Mutating a Minibinder Against a DUF484 Family Protein

The target is a DUF484 family protein from Gammaproteobacteria.

Target sequence: MTIEKVEDSPLTPEAVRNYLRSNPEFFIENSELLNTLKVPHQSGGAISLLEHQVHVLRDRNKEFHTRLDRLLEHARDNDHKFQQTRRFVLSALESQDLAELSDAVERSLYDDFGVEACSLILFSETPIDGCRAERVIDANRYIGTILTSQKAICGEFPANEMNWLFQRNGIRSAAIAPLQQLQLLGVLAVGHSDANFYRSGMGTLFLNYVSEVLQRLIPDLANRGA

Starting binder sequence: MSLEELAEAAMELIREVVEKIEKASPADIFAIVEEKFSKAFFLIAIFIFPGPDPDDDDDDEAVDIGDIFSDMLMSIAIDFLIRRRRRRRERRRR

Here is the predicted structure of the unmutated complex.
Amino acid sequence: MTIEKVEDSPLTPEAVRNYLRSNPEFFIENSELLNTLKVPHQSGGAISLLEHQVHVLRDRNKEFHTRLDRLLEHARDNDHKFQQTRRFVLSALESQDLAELSDAVERSLYDDFGVEACSLILFSETPIDGCRAERVIDANRYIGTILTSQKAICGEFPANEMNWLFQRNGIRSAAIAPLQQLQLLGVLAVGHSDANFYRSGMGTLFLNYVSEVLQRLIPDLANRGA
Amino acid sequence: MSLEELAEAAMELIREVVEKIEKASPADIFAIVEEKFSKAFFLIAIFIFPGPDPDDDDDDEAVDIGDIFSDMLMSIAIDFLIRRRRRRRERRRR
Repeated sequence: MTIEKVEDSPLTPEAVRNYLRSNPEFFIENSELLNTLKVPHQSGGAISLLEHQVHVLRDRNKEFHTRLDRLLEHARDNDHKFQQTRRFVLSALESQDLAELSDAVERSLYDDFGVEACSLILFSETPIDGCRAERVIDANRYIGTILTSQKAICGEFPANEMNWLFQRNGIRSAAIAPLQQLQLLGVLAVGHSDANFYRSGMGTLFLNYVSEVLQRLIPDLANRGA
Repeated sequence: MSLEELAEAAMELIREVVEKIEKASPADIFAIVEEKFSKAFFLIAIFIFPGPDPDDDDDDEAVDIGDIFSDMLMSIAIDFLIRRRRRRRERRRR
């Protein structure tokens, strides 16, 4: 049996473990040792126990800051989207006729959402003051396949369809929403000169809200004299 | 708090919005909805910072729930405002 002396007896790992269990305050009294003790590290090397503790805490702090920054960015994006939609809805609801409604839509899309091109077409057999009105038979000649989808679509479209839809050249991609209640009321579209800009549907969420409002307001404003 | 509990809390906020906007002026409806947006993001923050066991997949699902909640609130506000406008216009025509 090896009897330990303070300075001359070898220590077993068991004796050290038992001593530390019995003396939990040891490192408070001997804190300088934390700088010399080595623990495993993810890099495969060894560092002092104190460096390891600092590293763990710094990594957790960095992770929390990253997660907080992500949440704050999502909150800012949501607030921005909310304010854009609020401004549009309030302006649209103040409209007294279809011309004012069309203006509200174009201002929102150009000024708030920054689209390169937009088009709102109302289907009517007669002209509507301040609006682009087209007969549905004429629209079907140019964009009939789009109109029969009855839901928003996006992508690259033939130049002749885009030239008719936006009344200009150079539009290569679009997001297009037919406006429908019991019948086809019109079409709302946004367009871009880059063929890849509207290949994904991710950027069209605003169009869904605008389309939903228009589908309900257009009949109301068309029938306001009744 | 679980994802199911987060979704249930969001639905309770929706019930509160419905009750409040029935009594609110049109100008106040978006203020009520904006307040509940803020509460929804606070609940997401509580869910994301629960302690040492966060899962990145759970963070993404919590954000998705927040986005769904925000879309539902906006749709409810739009629908309510349109219906109130119709009733006001119908009364003026009489």

Every structure and binding outcome here comes from computation, and none has been measured.

1. The first design mutates the starting binder, the initial incumbent, from glutamate 34 to arginine and isoleucine 82 to alanine. Predicted recognition of the target is poorer. Glu34, in helix 2, lies against target Phe82 and hydrogen-bonds to target Gln83, but sits near the like-charged target Asp79. Arginine might relieve that repulsion, while alanine in helix 3 probably forfeits Ile82's contact with target Arg216. The variant has no reliable modelled position, so neither effect can be checked.

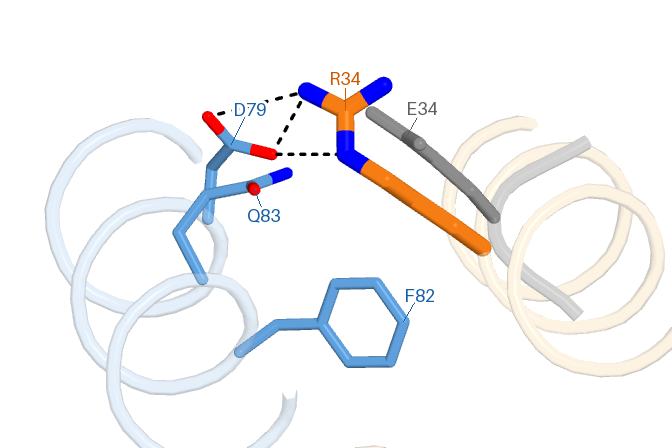
Glutamate 34 to arginine beside target Asp79, Phe82 and Gln83, with the old side chain gray, the new one orange and target residues blue. Each close-up shows one of several predicted models, with close polar atoms joined by dashes; the description keeps to bonds found in a majority of the models.

2. With alanine 45 to serine and arginine 86 to lysine, the complex is predicted to be less tight than the incumbent's. Binder Ala45 only grazes target Leu71, whereas binder Arg86 forms a salt bridge with target Asp220 and a hydrogen bond to the backbone of target Arg216. Lysine keeps the charge but may not manage both interactions. How the variant docks is uncertain.

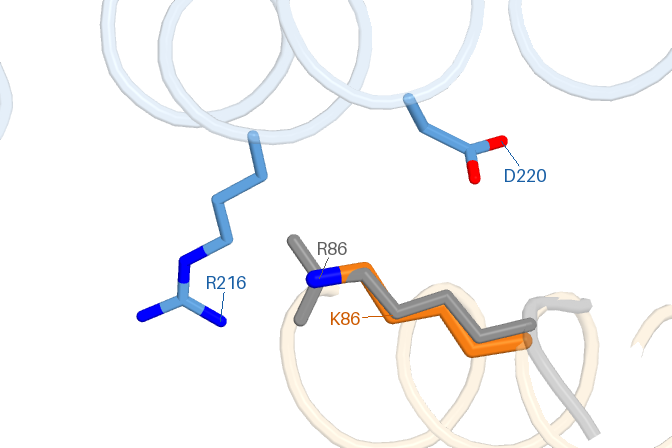
Arginine 86 to lysine, with target Arg216 and Asp220.

3. The design carrying phenylalanine 49 to leucine and isoleucine 78 to valine is expected to perform worse than the incumbent. Binder Phe49, in helix 2, rests on target Phe64, Arg67 and Leu68, and binder Ile78, in helix 3, meets target Val89 and Val213. No dependable complex emerges. Both replacements are hydrophobic but smaller, so either could leave its patch underfilled.

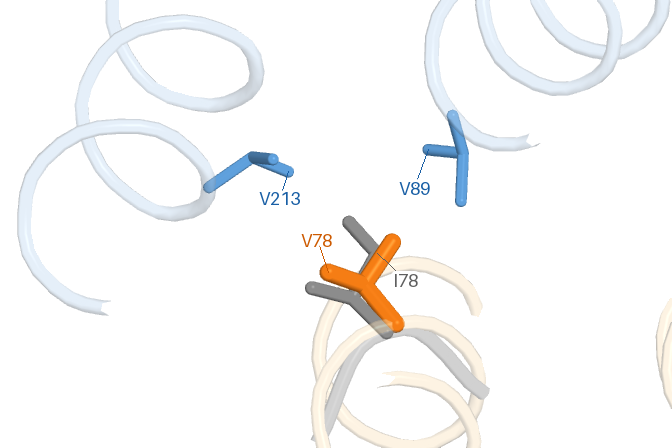
Isoleucine 78 to valine, with target Val89 and Val213.

4. Next come phenylalanine 49 to glutamine and aspartate 59 to serine. This binder is predicted to bind more weakly than the incumbent, and its placement is unresolved. Glutamine offers a polar amide to the largely nonpolar patch that binder Phe49 covers. Serine gives up binder Asp59's salt bridge with target Arg67 and supplies little packing in exchange. Either could contribute.

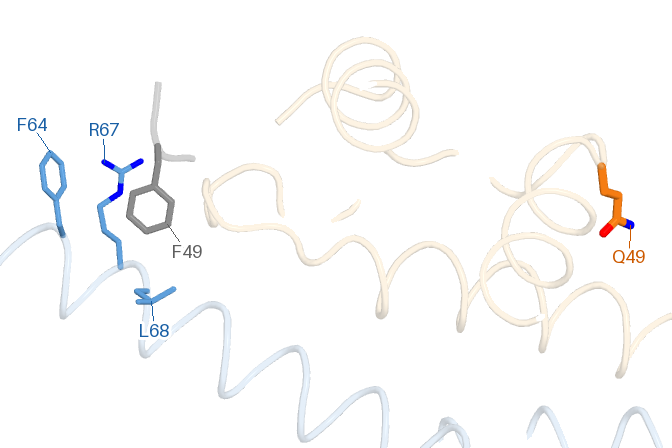
Phenylalanine 49 to glutamine, laid onto the earlier design's pose, with target Phe64, Arg67 and Leu68.

5. Phenylalanine 30 to leucine with arginine 86 to alanine probably costs affinity, according to the prediction. Binder Phe30, in helix 2, spans target Phe82, Arg86, Val89 and Leu90, a broad surface that leucine may cover less well. Alanine cannot reproduce binder Arg86's bonds to target Asp220 and Arg216. Without a trustworthy model of the complex, both explanations remain inferences.

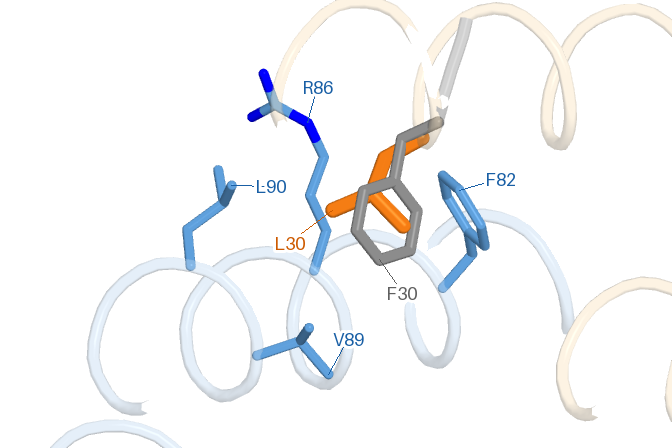
Phenylalanine 30 to leucine, with target Phe82, Arg86, Val89 and Leu90.

6. For glutamate 34 to histidine with glycine 66 to tyrosine, the predicted effect on binding is favorable. Binder His34 stays against target Phe82 and gives up the bond to target Gln83, but hydrogen-bonds to target Asp79, turning a likely repulsion into an attraction. In helix 3, where glycine makes no steady contact, Tyr66 lays its ring against target His74 and Asn78. Binder Asp56 also gains a salt bridge with target Arg70. The mutations cannot be credited separately, and both enter the new incumbent.

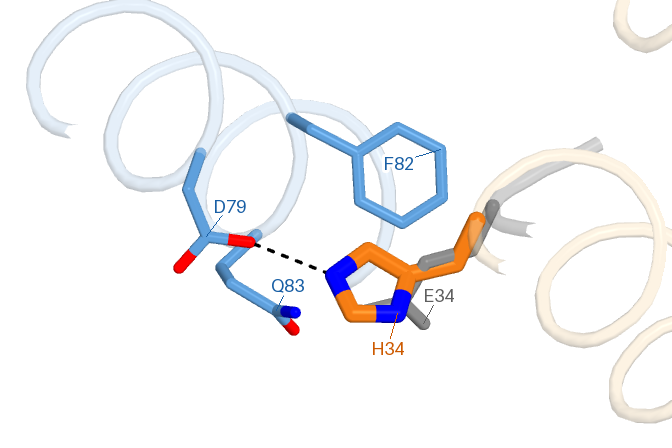
Glutamate 34 to histidine, with target Asp79, Phe82 and Gln83.

7. In the variant with isoleucine 78 to valine and arginine 89 to tyrosine, predicted recognition is far poorer than the incumbent's. Valine may fall short of target Val89, which binder Ile78 touches. Binder Arg89 lies against the like-charged target Arg224, so removing its charge looks helpful, yet no convincing complex results. Valine 78 recurs from design 3, making it a suspect without isolating it.

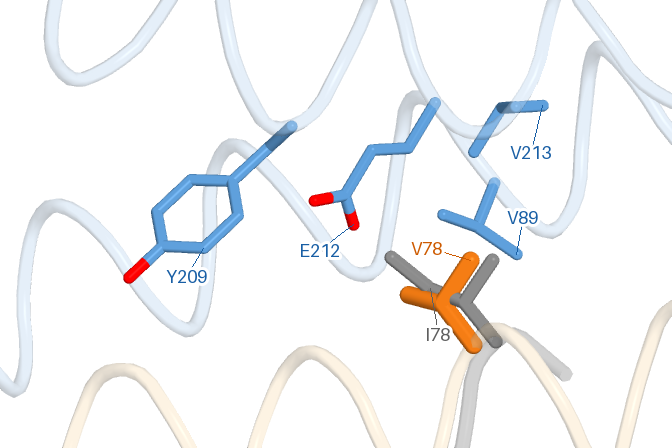
Isoleucine 78 to valine, with target Val89, Tyr209, Glu212 and Val213.

8. Combining phenylalanine 30 to leucine with arginine 93 to glycine gives a complex predicted to be much less tight than the incumbent's, with no settled geometry. Binder Arg93 only brushes target Asn223 and Arg224, so suspicion falls on the loss of the well-packed Phe30 ring. Glycine could, however, also loosen the end of helix 3.

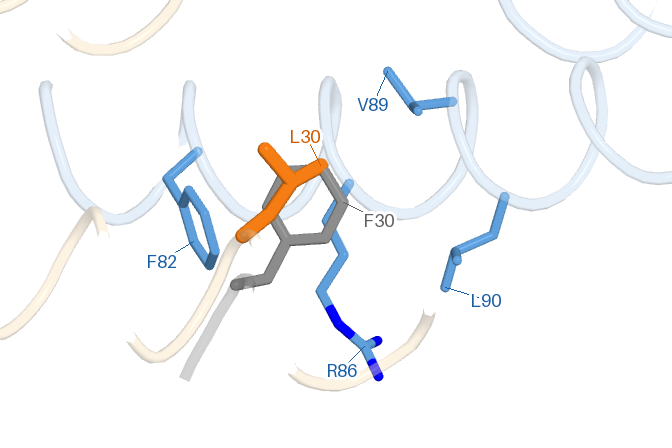
Phenylalanine 30 to leucine, with target Phe82, Arg86, Val89 and Leu90.

9. The form bearing phenylalanine 30 to lysine and aspartate 56 to valine is expected to perform far worse than the incumbent. Its docking is uncertain, but lysine would bring a positive charge to a mostly hydrophobic patch beside target Arg86. Valine also cannot keep binder Asp56's salt bridge with target Arg70.

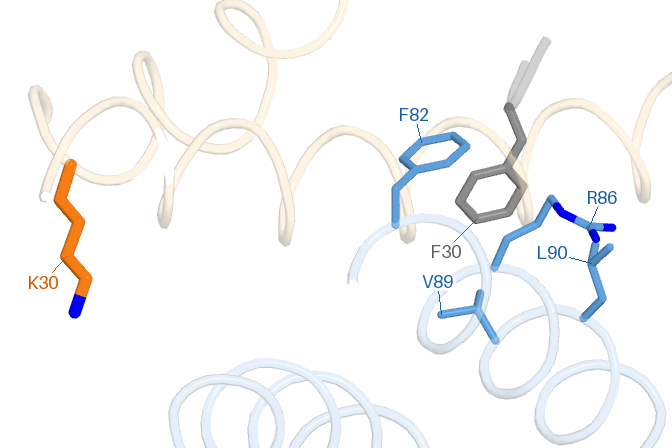
Phenylalanine 30 to lysine, laid onto the earlier design's pose, with target Phe82, Arg86, Val89 and Leu90.

10. The next mutations are phenylalanine 41 to leucine and isoleucine 82 to phenylalanine. This binder is predicted to bind about as strongly as the incumbent. In helix 2, Leu41 retains target Leu71 and Ala75 but loses Leu72. Binder Phe82 retains target Val213 and Arg216 and extends to Leu93 and Leu217. Elsewhere, binder Arg89 gains a salt bridge with target Asp220, while the one from binder Asp56 to target Arg70 disappears, as does some packing by binder Ile78 and Arg85. Gains and losses appear to cancel, and the incumbent stays.

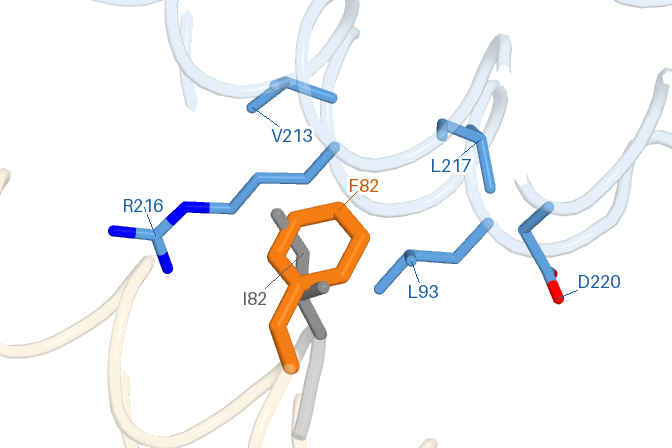
Isoleucine 82 to phenylalanine, with target Leu93, Val213, Arg216, Leu217 and Asp220.

11. The computed reading of phenylalanine 30 to methionine with aspartate 55 to tyrosine is a probable loss of affinity, with no secure binding position. Asp55, in a binder loop, hardly reaches target Arg67. Methionine is hydrophobic but flexible, and lacks Phe30's flat face. The repeated losses suggest that this ring matters, although every replacement has a companion mutation.

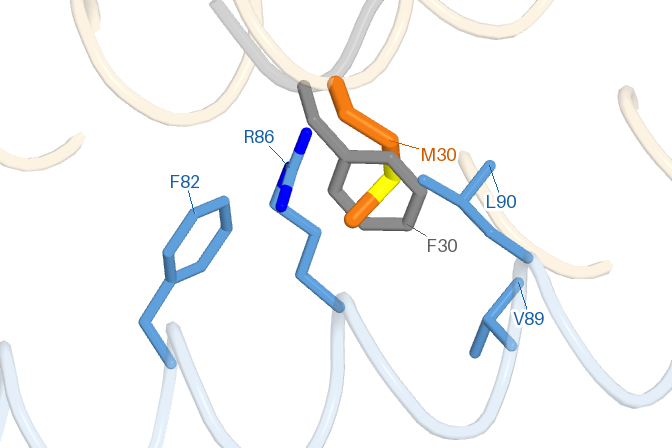
Phenylalanine 30 to methionine, with target Phe82, Arg86, Val89 and Leu90.

12. Serine 75 to methionine with arginine 93 to histidine is judged favorable for predicted binding. In helix 3, Ser75 scarcely reaches target Glu212, whereas the longer Met75 lies against both Glu212 and Tyr209. Binder His93 remains marginal, just skimming target Arg224, and binder Phe49 gains contact with target Arg67. Methionine's added packing is the likelier explanation, though less positive charge near target Arg224 may help. Both mutations pass into the new incumbent.

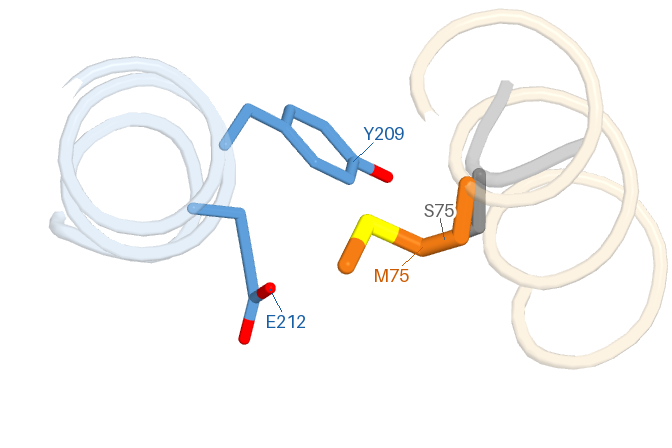
Serine 75 to methionine, with target Tyr209 and Glu212.

13. With alanine 27 to glutamate, aspartate 71 to alanine and arginine 85 to histidine, predicted recognition is poorer than the incumbent's. Binder Glu27 creates a salt bridge with target Arg86, but binder Ala71 loses the hydrogen bond to target Tyr209. Binder His85 still touches target Leu93, yet lacks arginine's hydrogen bonds to the backbone of target Leu93 and Ser95 and its contact with Leu217. Binder Ile48 and Leu81 also lose packing. The new charge pair apparently cannot repay these losses.

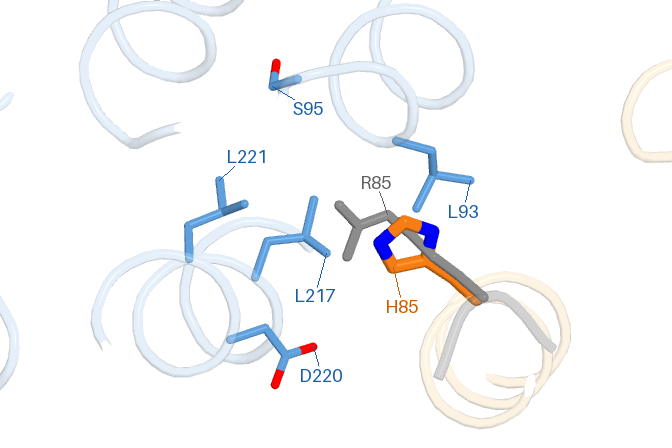
Arginine 85 to histidine, with target Leu93, Ser95, Leu217, Asp220 and Leu221.

14. After valine 33 to tyrosine and aspartate 59 to glutamate, the complex is predicted to be much less tight than the incumbent's and cannot be modelled reliably. Binder Val33 sits against target Phe82, where tyrosine may be too bulky. Glutamate keeps the charge that pairs binder Asp59 with target Arg67, but its extra length may place that charge poorly.

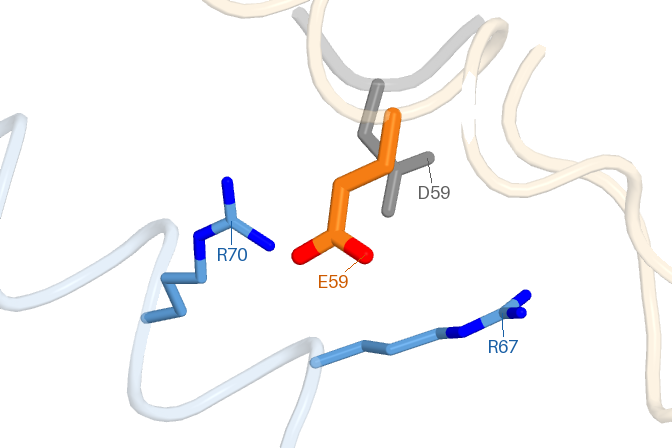
Aspartate 59 to glutamate, with target Arg67 and Arg70.

15. The form with phenylalanine 37 to glutamine, aspartate 59 to leucine and isoleucine 82 to leucine is expected to perform far better than the incumbent. Binder Gln37 preserves the contact with target Phe82, and binder Leu82 adds target Leu217 to its contact with Arg216. Binder Leu59 trades a salt bridge for packing against target Arg67, Arg70 and Leu71; arginine's long carbon chain can accept a hydrophobic neighbor. Target Arg67 now pairs with binder Asp56 and hydrogen-bonds to the backbone of binder Pro54, which also meets target Phe64, while binder Ile48 loses its contacts. Position 59 thus seems not to require a charge, though no mutation is isolated. All three are kept.

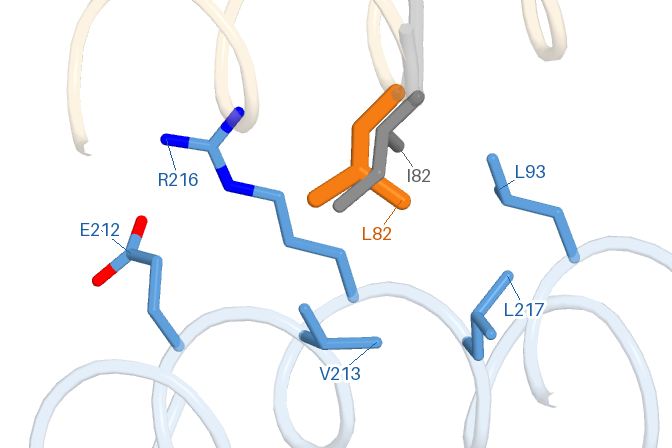
Isoleucine 82 to leucine, with target Leu93, Glu212, Val213, Arg216 and Leu217.

Design 15 is the best overall, with a confidently modelled interface and predicted binding far better than the starting binder's. It carries His34, Gln37, Leu59, Tyr66, Met75, Leu82 and His93.

Final binder sequence: MSLEELAEAAMELIREVVEKIEKASPADIFAIVHEKQSKAFFLIAIFIFPGPDPDDDDLDEAVDIYDIFSDMLMMIAIDFLLRRRRRRRERRHR

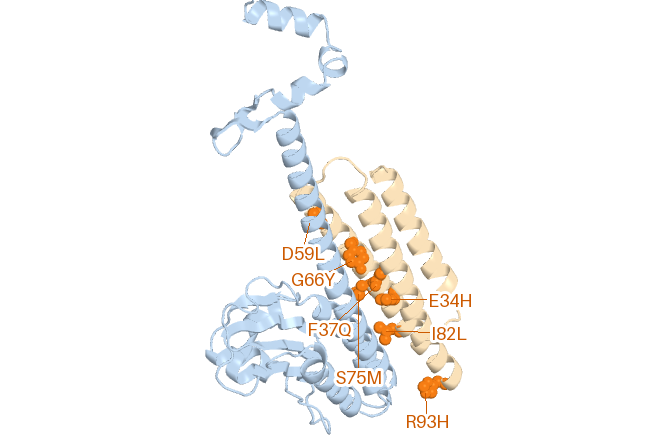
The final complex, with the target pale blue, the binder pale orange and side chains that differ from the start as orange spheres.

The predictions favor broad hydrophobic packing from binder helices 2 and 3, though the evidence comes entirely from combined mutations. They favor phenylalanine at binder position 30 over target Phe82, Val89 and Leu90, phenylalanine at 49 against target Arg67 and Leu68, and isoleucine at 78 against target Val89 and Val213. Leucines at 59 and 82, tyrosine at 66 and methionine at 75 extend the packing to the surfaces around target Leu71, Leu217, His74 and Tyr209, respectively.

The favored polar partners are binder His34 for target Asp79, Asp56 for target Arg67 and Arg70, Asp71 for target Tyr209, and Arg85 for the target Leu93 backbone and Asp220. The predictions argue against shrinking or polarizing binder positions 30, 49 and 78, and suggest caution over bulk at 33, an acid at 34, or replacing the arginines at 85 and 86.